The target is diadenosine hexaphosphate hydrolase.

Target sequence: MSMSLYYKKIREKLGHELIFMPSVAAVIKNEQEDILFQYPGGEYWSLPAGAIEPGETPEEAVVREVWEETGLKVQVKKQKGVFGGEEYRHTYPNGDQVEYIVVVFECEITSGKLKSIDGESLKLQYFSLSEKPPLALPYPDKIFL

Starting minibinder sequence: NPSPSDSPEFQKMKEAYRAAVRKVQALKKAAKGKGDKEELAEADQLEKNLFFFFMFYYKLYRQ

Folding the sequences together gives this model.
């Protein structure tokens, strides 16, 4: 069962009830030690991130998510932590409740080119740590060191 | 190698998300202009809820 079908089926059965969504996020640094973020619009940026699919290891999920979102192939360098709790709980506009549990990895680029930002669905940009944009999840700053 | 292309359904959802965010940004600007911290916090929470909905839910439509 693909990730999209799995989460759709769970939501159909539970209605708006809270689900836990095991997820991964990637800290990706370029040669200048700047960190890659995604921008969907508005105030907040995101690390490359997504839900873990049934049967994936967290490492497999983060490599897949980075590829899908950015066009980069990466390998996991280090686990930076696992985060969750009430500050990671949100209610979607349709009333669906979710709580994220996020395994954060530092990843090293092995190949690939960053997707074009002029025609792609989400803007991708590197920032120095001192100019890090605001994020919607309250990750501790130490994940970036 | 390039990553997979996004679907027409994803493009439509992205456009809907950005339209909703523009409305919320207008609410945040109005709240800032009035100095209404509670209204600003409420609009900010609405933006976060839209953000998470879009960032995780849109992948259901990439097939």

All structures and effects on binding described here are computational predictions, not measurements.

The first candidate is K14R+L50T. Binder Lys14, in helix 1, grazes target Glu120 and Ser121, while Leu50, in helix 2, rests against target Pro93. The pair ranks worse, and the starting design remains the baseline. Arg14 only brushes Ser121, and Thr50 hardly reaches Pro93. The shorter, more polar threonine may cover the proline ring poorly, though its effect is not isolated.

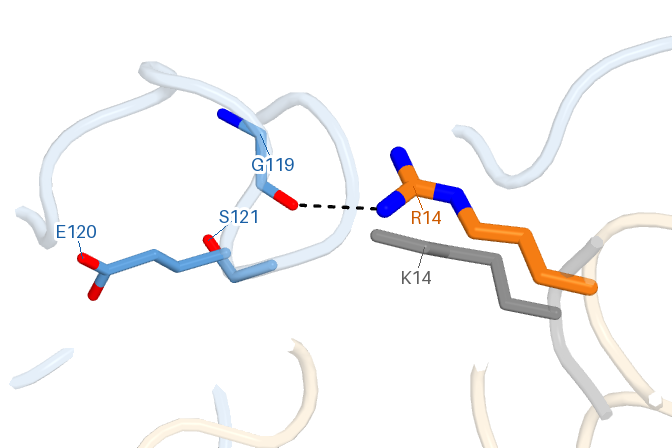
K14R beside target Gly119, Glu120 and Ser121, with the old side chain gray, the new one orange and target residues blue. Only one of the repeated predictions is pictured each time, with dashes for its possible hydrogen bonds; only those that persist from model to model count as bonds in the text.

N49S+F56W+Y57Q changes helix 2. Binder Asn49 hydrogen-bonds to the backbone of target Thr91, Phe56 lies against target Met21, Ala49, Gly50 and Tyr100, and Tyr57 touches target Tyr92. This candidate is predicted to bind more tightly and becomes the baseline. Ser49 keeps the backbone bond, Gln57 has no stable partner, and Trp56 meets target Tyr7, Met21 and Tyr92. The larger indole plausibly suits this aromatic, nonpolar patch and takes over the contact with Tyr92.

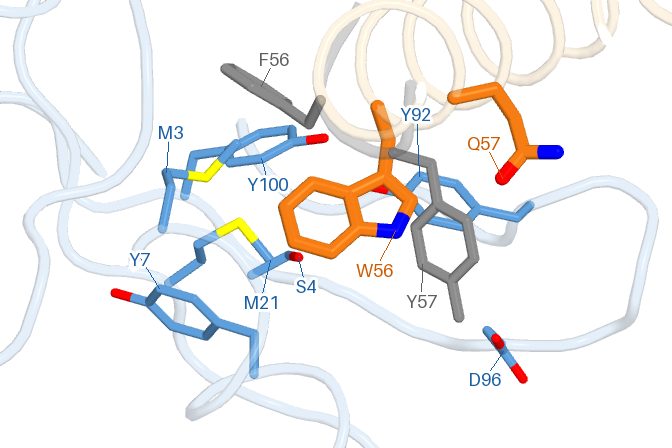
F56W and Y57Q with target residues including Tyr7, Met21, Tyr92 and Tyr100.

In F10Y+L50M, the replaced binder residues are Phe10 of helix 1, which leans on target Ser121, and Leu50, on target Pro93. Computed binding goes down, so neither replacement is kept. Both new side chains only skim their partners, and binder Lys14 and Tyr58 also stop packing against Ser121. The added hydroxyl may disturb that cluster, and flexible methionine may sit less snugly on the proline than leucine.

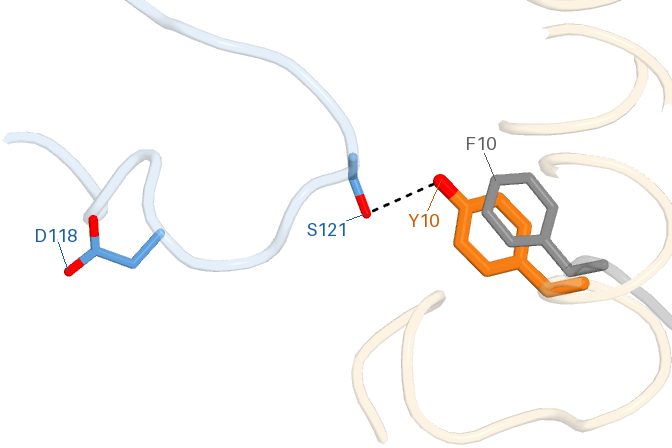
F10Y near target Asp118 and Ser121.

R18N+V21F+S49L spans both helices. In helix 1, binder Arg18 hydrogen-bonds to the backbone of target Pro40 and Glu120, and Val21 lightly touches target Gly42. In helix 2, Ser49 bonds to the backbone of target Thr91. The candidate ranks far worse and is dropped. It has no reliable placement on the target, so contacts cannot explain the result.

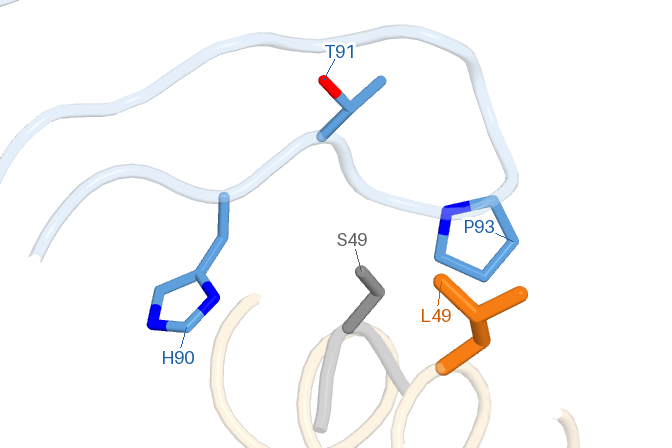
S49L with target His90, Thr91 and Pro93.

Next comes F51H+K59R, in helix 2. Binder Phe51 sits among target Pro40, Tyr44, Trp45, Ser46 and Ala136. Binder Lys59 touches target Met3, bonds to the Ala49 backbone and forms salt bridges with Glu65 and Glu69. The pair is computed to be favorable and is carried forward. His51 keeps the same neighbors and adds hydrogen bonds to Ser46 and the Tyr44 backbone, suggesting that this pocket suits a ring with polar atoms. Arg59 retains the Ala49 bond and Glu69 bridge and now lies along target Ala49 and Gly50. Either replacement could supply the gain.

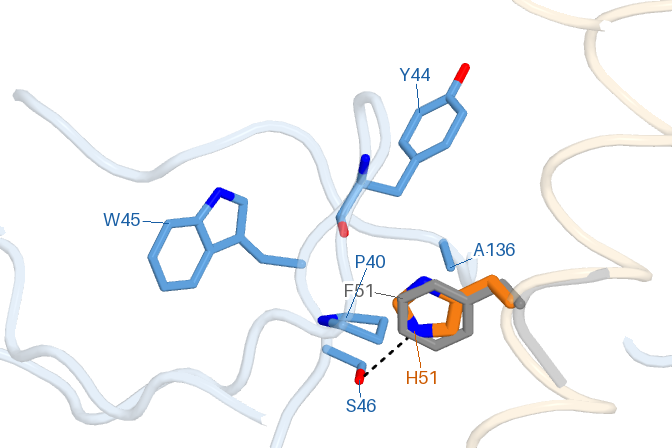
F51H among target Pro40, Tyr44, Trp45, Ser46 and Ala136.

Q25M+Q45R+R59K replaces binder Gln25 in helix 1, at the fringe of target Gly42 and Glu43; Gln45 in helix 2, hydrogen-bonded to target His90; and Arg59, on target Ala49, Gly50 and Glu69. Computed binding goes down sharply, and the baseline stands. Met25 contacts Gly42, Arg45 finds no lasting partner, and Lys59 regains target Glu65 but gives up arginine's packing. The binder's N-terminal loop, from Ser3 to Ser5, also lets go of target Asp118. The lost packing and loop contacts may both matter, but no single replacement can be blamed.

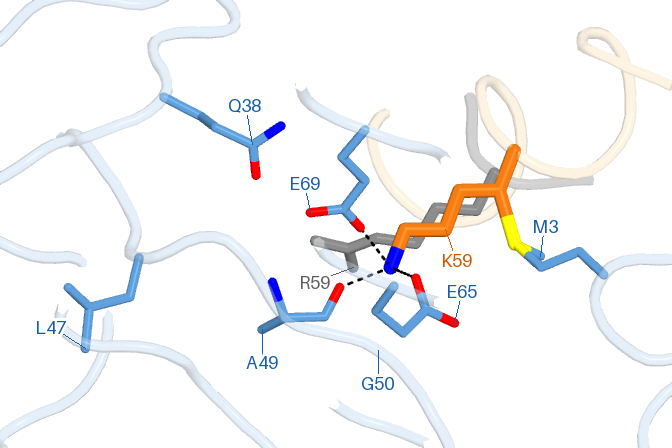
R59K with target residues including Ala49, Gly50, Glu65 and Glu69.

Q45R+L60I again replaces binder Gln45, the partner of target His90, together with Leu60, which touches target Ser4 from late in helix 2. This candidate is predicted to bind much more weakly and is set aside. Neither new residue holds a steady contact, and the binder shifts, bringing Trp56 to target Ser23 and Ala49 while its loop leaves Asp118. Isoleucine branches close to the backbone and may fit this helical position poorly.

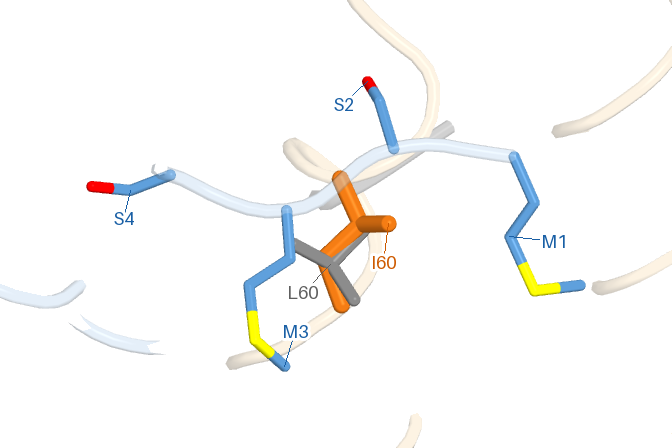
L60I beside target Met1, Ser2, Met3 and Ser4.

P4E+F53I+Y58H alters binder Pro4, resting on target Asp118, and the helix 2 aromatics Phe53, on target Tyr92 and Pro93, and Tyr58, on target Asp118, Ser121 and Leu122. The combination is computed to be strongly unfavorable and is not kept. Ile53 retains its partners, but His58 reaches only Leu122, Glu4 has none, and the loop's hydrogen bonds to Asp118 disappear. A negative charge near that aspartate and a smaller ring at position 58 could each loosen this region.

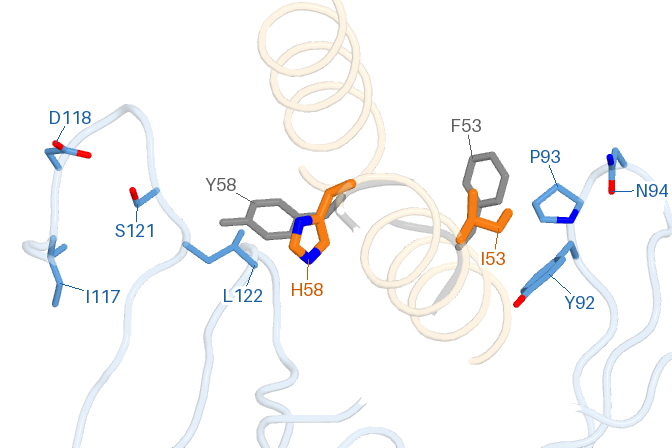
Y58H and F53I with target residues including Tyr92, Pro93, Asp118, Ser121 and Leu122.

With R18H+F53A, the changes fall on binder Arg18, which has a salt bridge and a backbone hydrogen bond with target Glu120, and Phe53, over target Tyr92 and Pro93. The pair ranks far worse, leaving the baseline in place. His18 bonds to the backbone of target Pro40, Ala53 touches only Tyr92, and the loop again loses Asp118. Stripping the aromatic cover from Pro93 is a plausible cost.

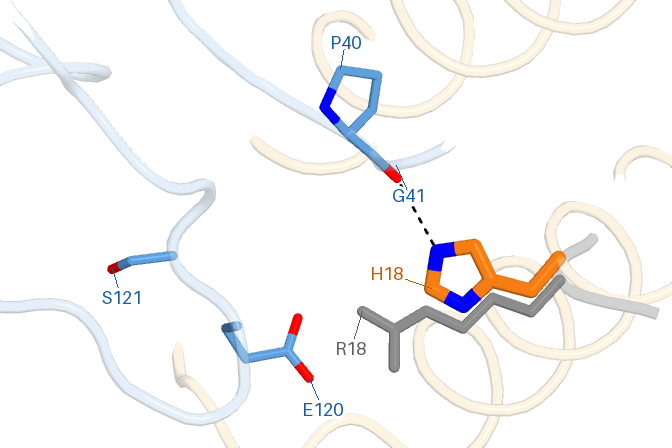
R18H near target Pro40, Gly41, Glu120 and Ser121.

S5N+R18L+Y58T involves residues facing the same target loop. Binder Ser5 hydrogen-bonds to target Asp118 and Ser121, Arg18 pairs with target Glu120, and Tyr58 lies over target Asp118, Ser121 and Leu122. The set is predicted to weaken binding greatly and is discarded. The binder moves, leaving Asn5 and Leu18 with glancing contacts and Thr58 with no stable ones. The small serine and long tyrosine probably help hold this target loop together with the binder, though their shares cannot be separated.

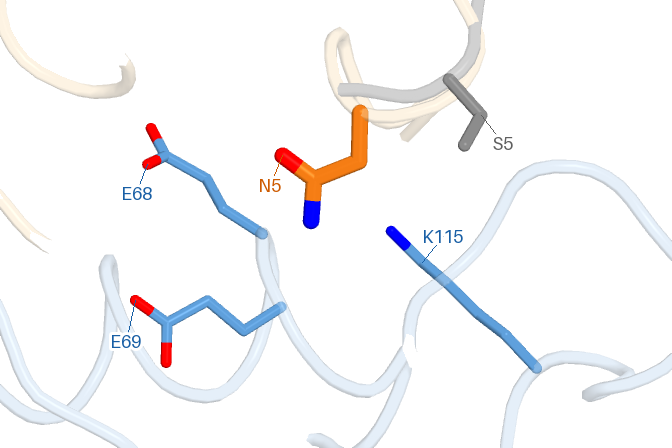
S5N near target Glu68, Glu69 and Lys115, with the old binder laid onto the new pose.

F10K+F54G replaces binder Phe10, on target Ser121, and Phe54 of helix 2, on target Pro40 and Ser121. Computed binding goes down steeply, and the baseline is unchanged. The bound arrangement is too uncertain for contacts to be read. Losing both rings may remove support between the helices and at the interface, and glycine tends to destabilize a helix.

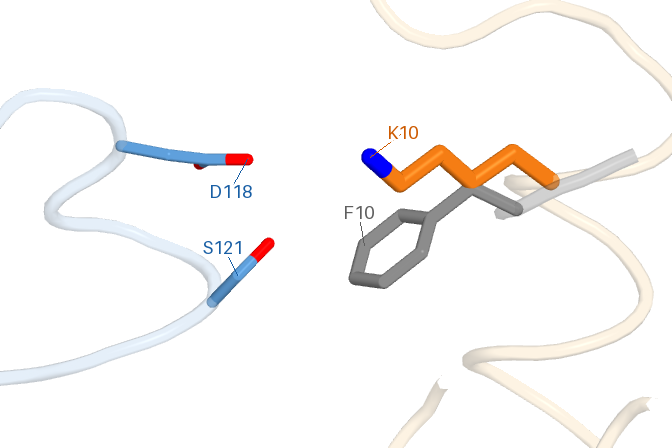
F10K near target Asp118 and Ser121, with the variant laid onto the earlier design's pose.

R18D+F52L changes binder Arg18, paired with target Glu120, and Phe52, which extends from helix 2 to target His90, Tyr100, Ala136 and Leu137. It ranks about the same and is not adopted. Asp18 just brushes target Pro40, binder Lys14 loses its own bridge to Glu120, and Leu52 keeps every partner except Tyr100. Arginine at 18 and a ring at 52 both appear dispensable, although opposing effects could be canceling.

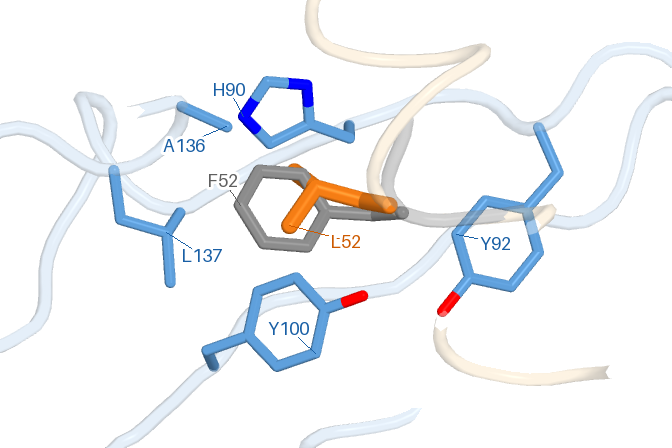
F52L with target His90, Tyr92, Tyr100, Ala136 and Leu137.

K14R+Q45R+F52L recombines earlier replacements. Binder Lys14 forms a salt bridge with target Glu120 and a hydrogen bond with Ser121, Gln45 bonds to target His90, and Phe52 occupies the pocket of target His90, Tyr100, Ala136 and Leu137. Together they are predicted to strengthen binding, and all enter the baseline. Arg14 keeps lysine's interactions and adds packing against Glu120, Leu52 touches the same residues as phenylalanine, and Arg45 has no steady contact. The broad guanidinium group at 14 may fit the target loop better. Each replacement has also appeared in a candidate that was not kept, so its companions seem to matter.

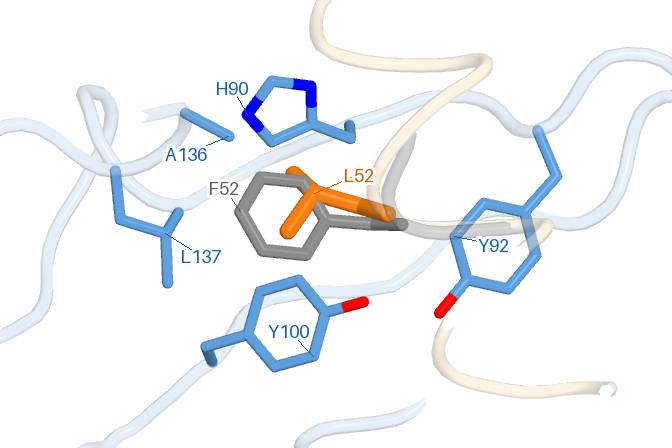
F52L among target His90, Tyr92, Tyr100, Ala136 and Leu137.

F10K+M55Q acts on binder Phe10, beside target Ser121, and Met55 in helix 2, against target Pro40 and Leu122. The candidate is predicted to bind far more weakly and is dropped. Lys10 makes no stable contact, Gln55 hydrogen-bonds to target Ser46 and the Leu47 backbone, and the repositioned binder loses its loop contacts with Asp118. The new polar bonds apparently do not offset the losses. Both candidates containing F10K fall sharply, which suggests, without isolating it, a role for the phenyl ring.

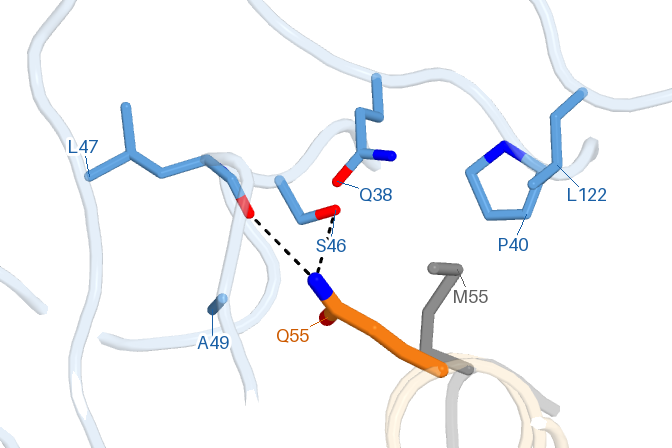
M55Q with target residues including Pro40, Ser46, Leu47 and Leu122.

In P2K+Q25M, binder Pro2 in the N-terminal loop grazes target Ile117, and Gln25 grazes target Gly42 and Glu43. Computed binding goes up, making this the new baseline. Lys2 remains marginal, whereas Met25 settles against both Gly42 and Glu43, and binder Asp44 no longer sits close to the like-charged Glu43. Better coverage of this target loop is a reasonable explanation, though Q25M also appears in the much worse ranked Q25M+Q45R+R59K and is never tested alone.

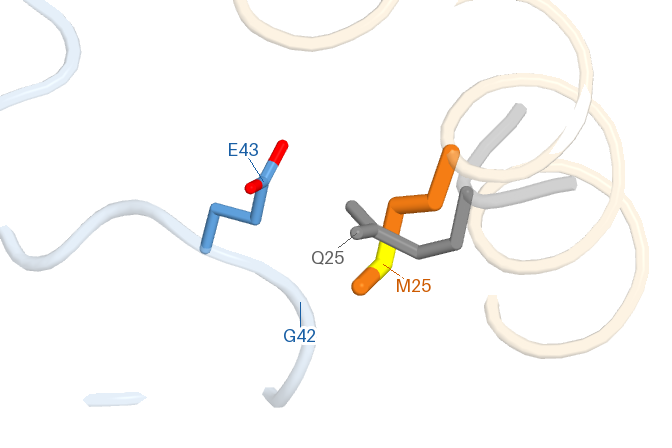
Q25M beside target Gly42 and Glu43.

R18L+M55R replaces binder Arg18, now bonded to the backbone of target Pro40, Glu120 and Ser121, and Met55, on target Pro40 and Leu122. Computed binding is essentially unchanged, and the baseline stays. Leu18 only skims target Pro40 and Gly41. Arg55 keeps Leu122, hydrogen-bonds to target Gln38 and Ser46, and forms a salt bridge with Glu69. Its long chain seems able to preserve some packing while reaching polar partners, perhaps balancing the bonds lost at 18.

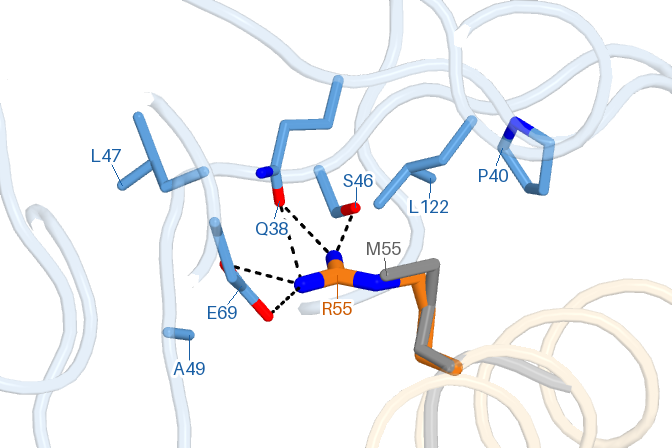
M55R with target residues including Gln38, Ser46, Glu69 and Leu122.

S5A+S49F+L52W changes binder Ser5, hydrogen-bonded to target Asp118 and Ser121; Ser49, now bonded to target His90; and Leu52, in the pocket of target His90, Tyr100, Ala136 and Leu137. The candidate is computed to be highly unfavorable and is not kept. Ala5 retains only its backbone bond to Asp118, and binder Ser3 loses its bond there. Phe49 trades the His90 bond for packing against target Tyr92 and Pro93, while Trp52 gains no new partners. The missing serine hydroxyls, the added bulk or both may be responsible.

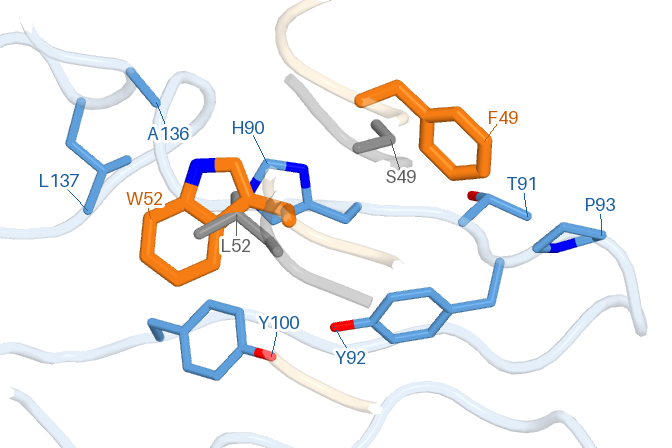
L52W and S49F with target residues including His90, Tyr92, Pro93, Tyr100 and Leu137.

The best design overall carries P2K+K14R+Q25M+Q45R+N49S+F51H+F52L+F56W+Y57Q+K59R. It ranks far better than the start, and its interface is predicted with confidence.

Final sequence: NKSPSDSPEFQKMREAYRAAVRKVMALKKAAKGKGDKEELAEADRLEKSLHLFFMWQYRLYRQ

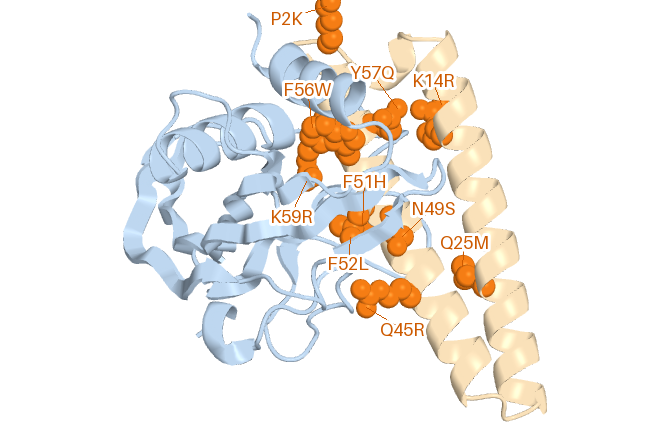
The whole final complex, with the target pale blue, the binder pale orange and side chains that differ from the start as orange spheres.

The predictions favor an interface carried by binder helix 2, with each preference inferred from replacements made in groups. A small polar residue at 49 bonds to target His90, and histidine at 51 combines ring packing with bonds to target Tyr44 and Ser46. Leucine is enough at 52. Leu50 and Phe53 cover target Pro93, Phe54 and Met55 cover target Pro40, and tryptophan at 56 spans target Tyr7, Met21 and Tyr92. Near the helix end, Arg59 and Arg62 meet the acidic patch around target Glu69, and Leu60 touches target Ser4.

They also favor a hold on the target loop from Asp118 to Leu122, supplied by binder Ser3, Pro4 and Ser5, the rings of Phe10 and Tyr58, and a positive side chain at 14. Loss of the Asp118 contacts recurs in many of the largest predicted declines. Along helix 1, Tyr17, Met25 and Lys28 engage the target loop from Pro40 to Glu43. Position 18 can vary in some combinations, and 55 can take arginine alongside R18L. The predictions argue against combinations that shrink or remove the rings at 10, 53, 54 or 58, put a bulky nonpolar residue at 49 or isoleucine at 60, or replace Pro4 or Ser5 in the binder's N-terminal loop.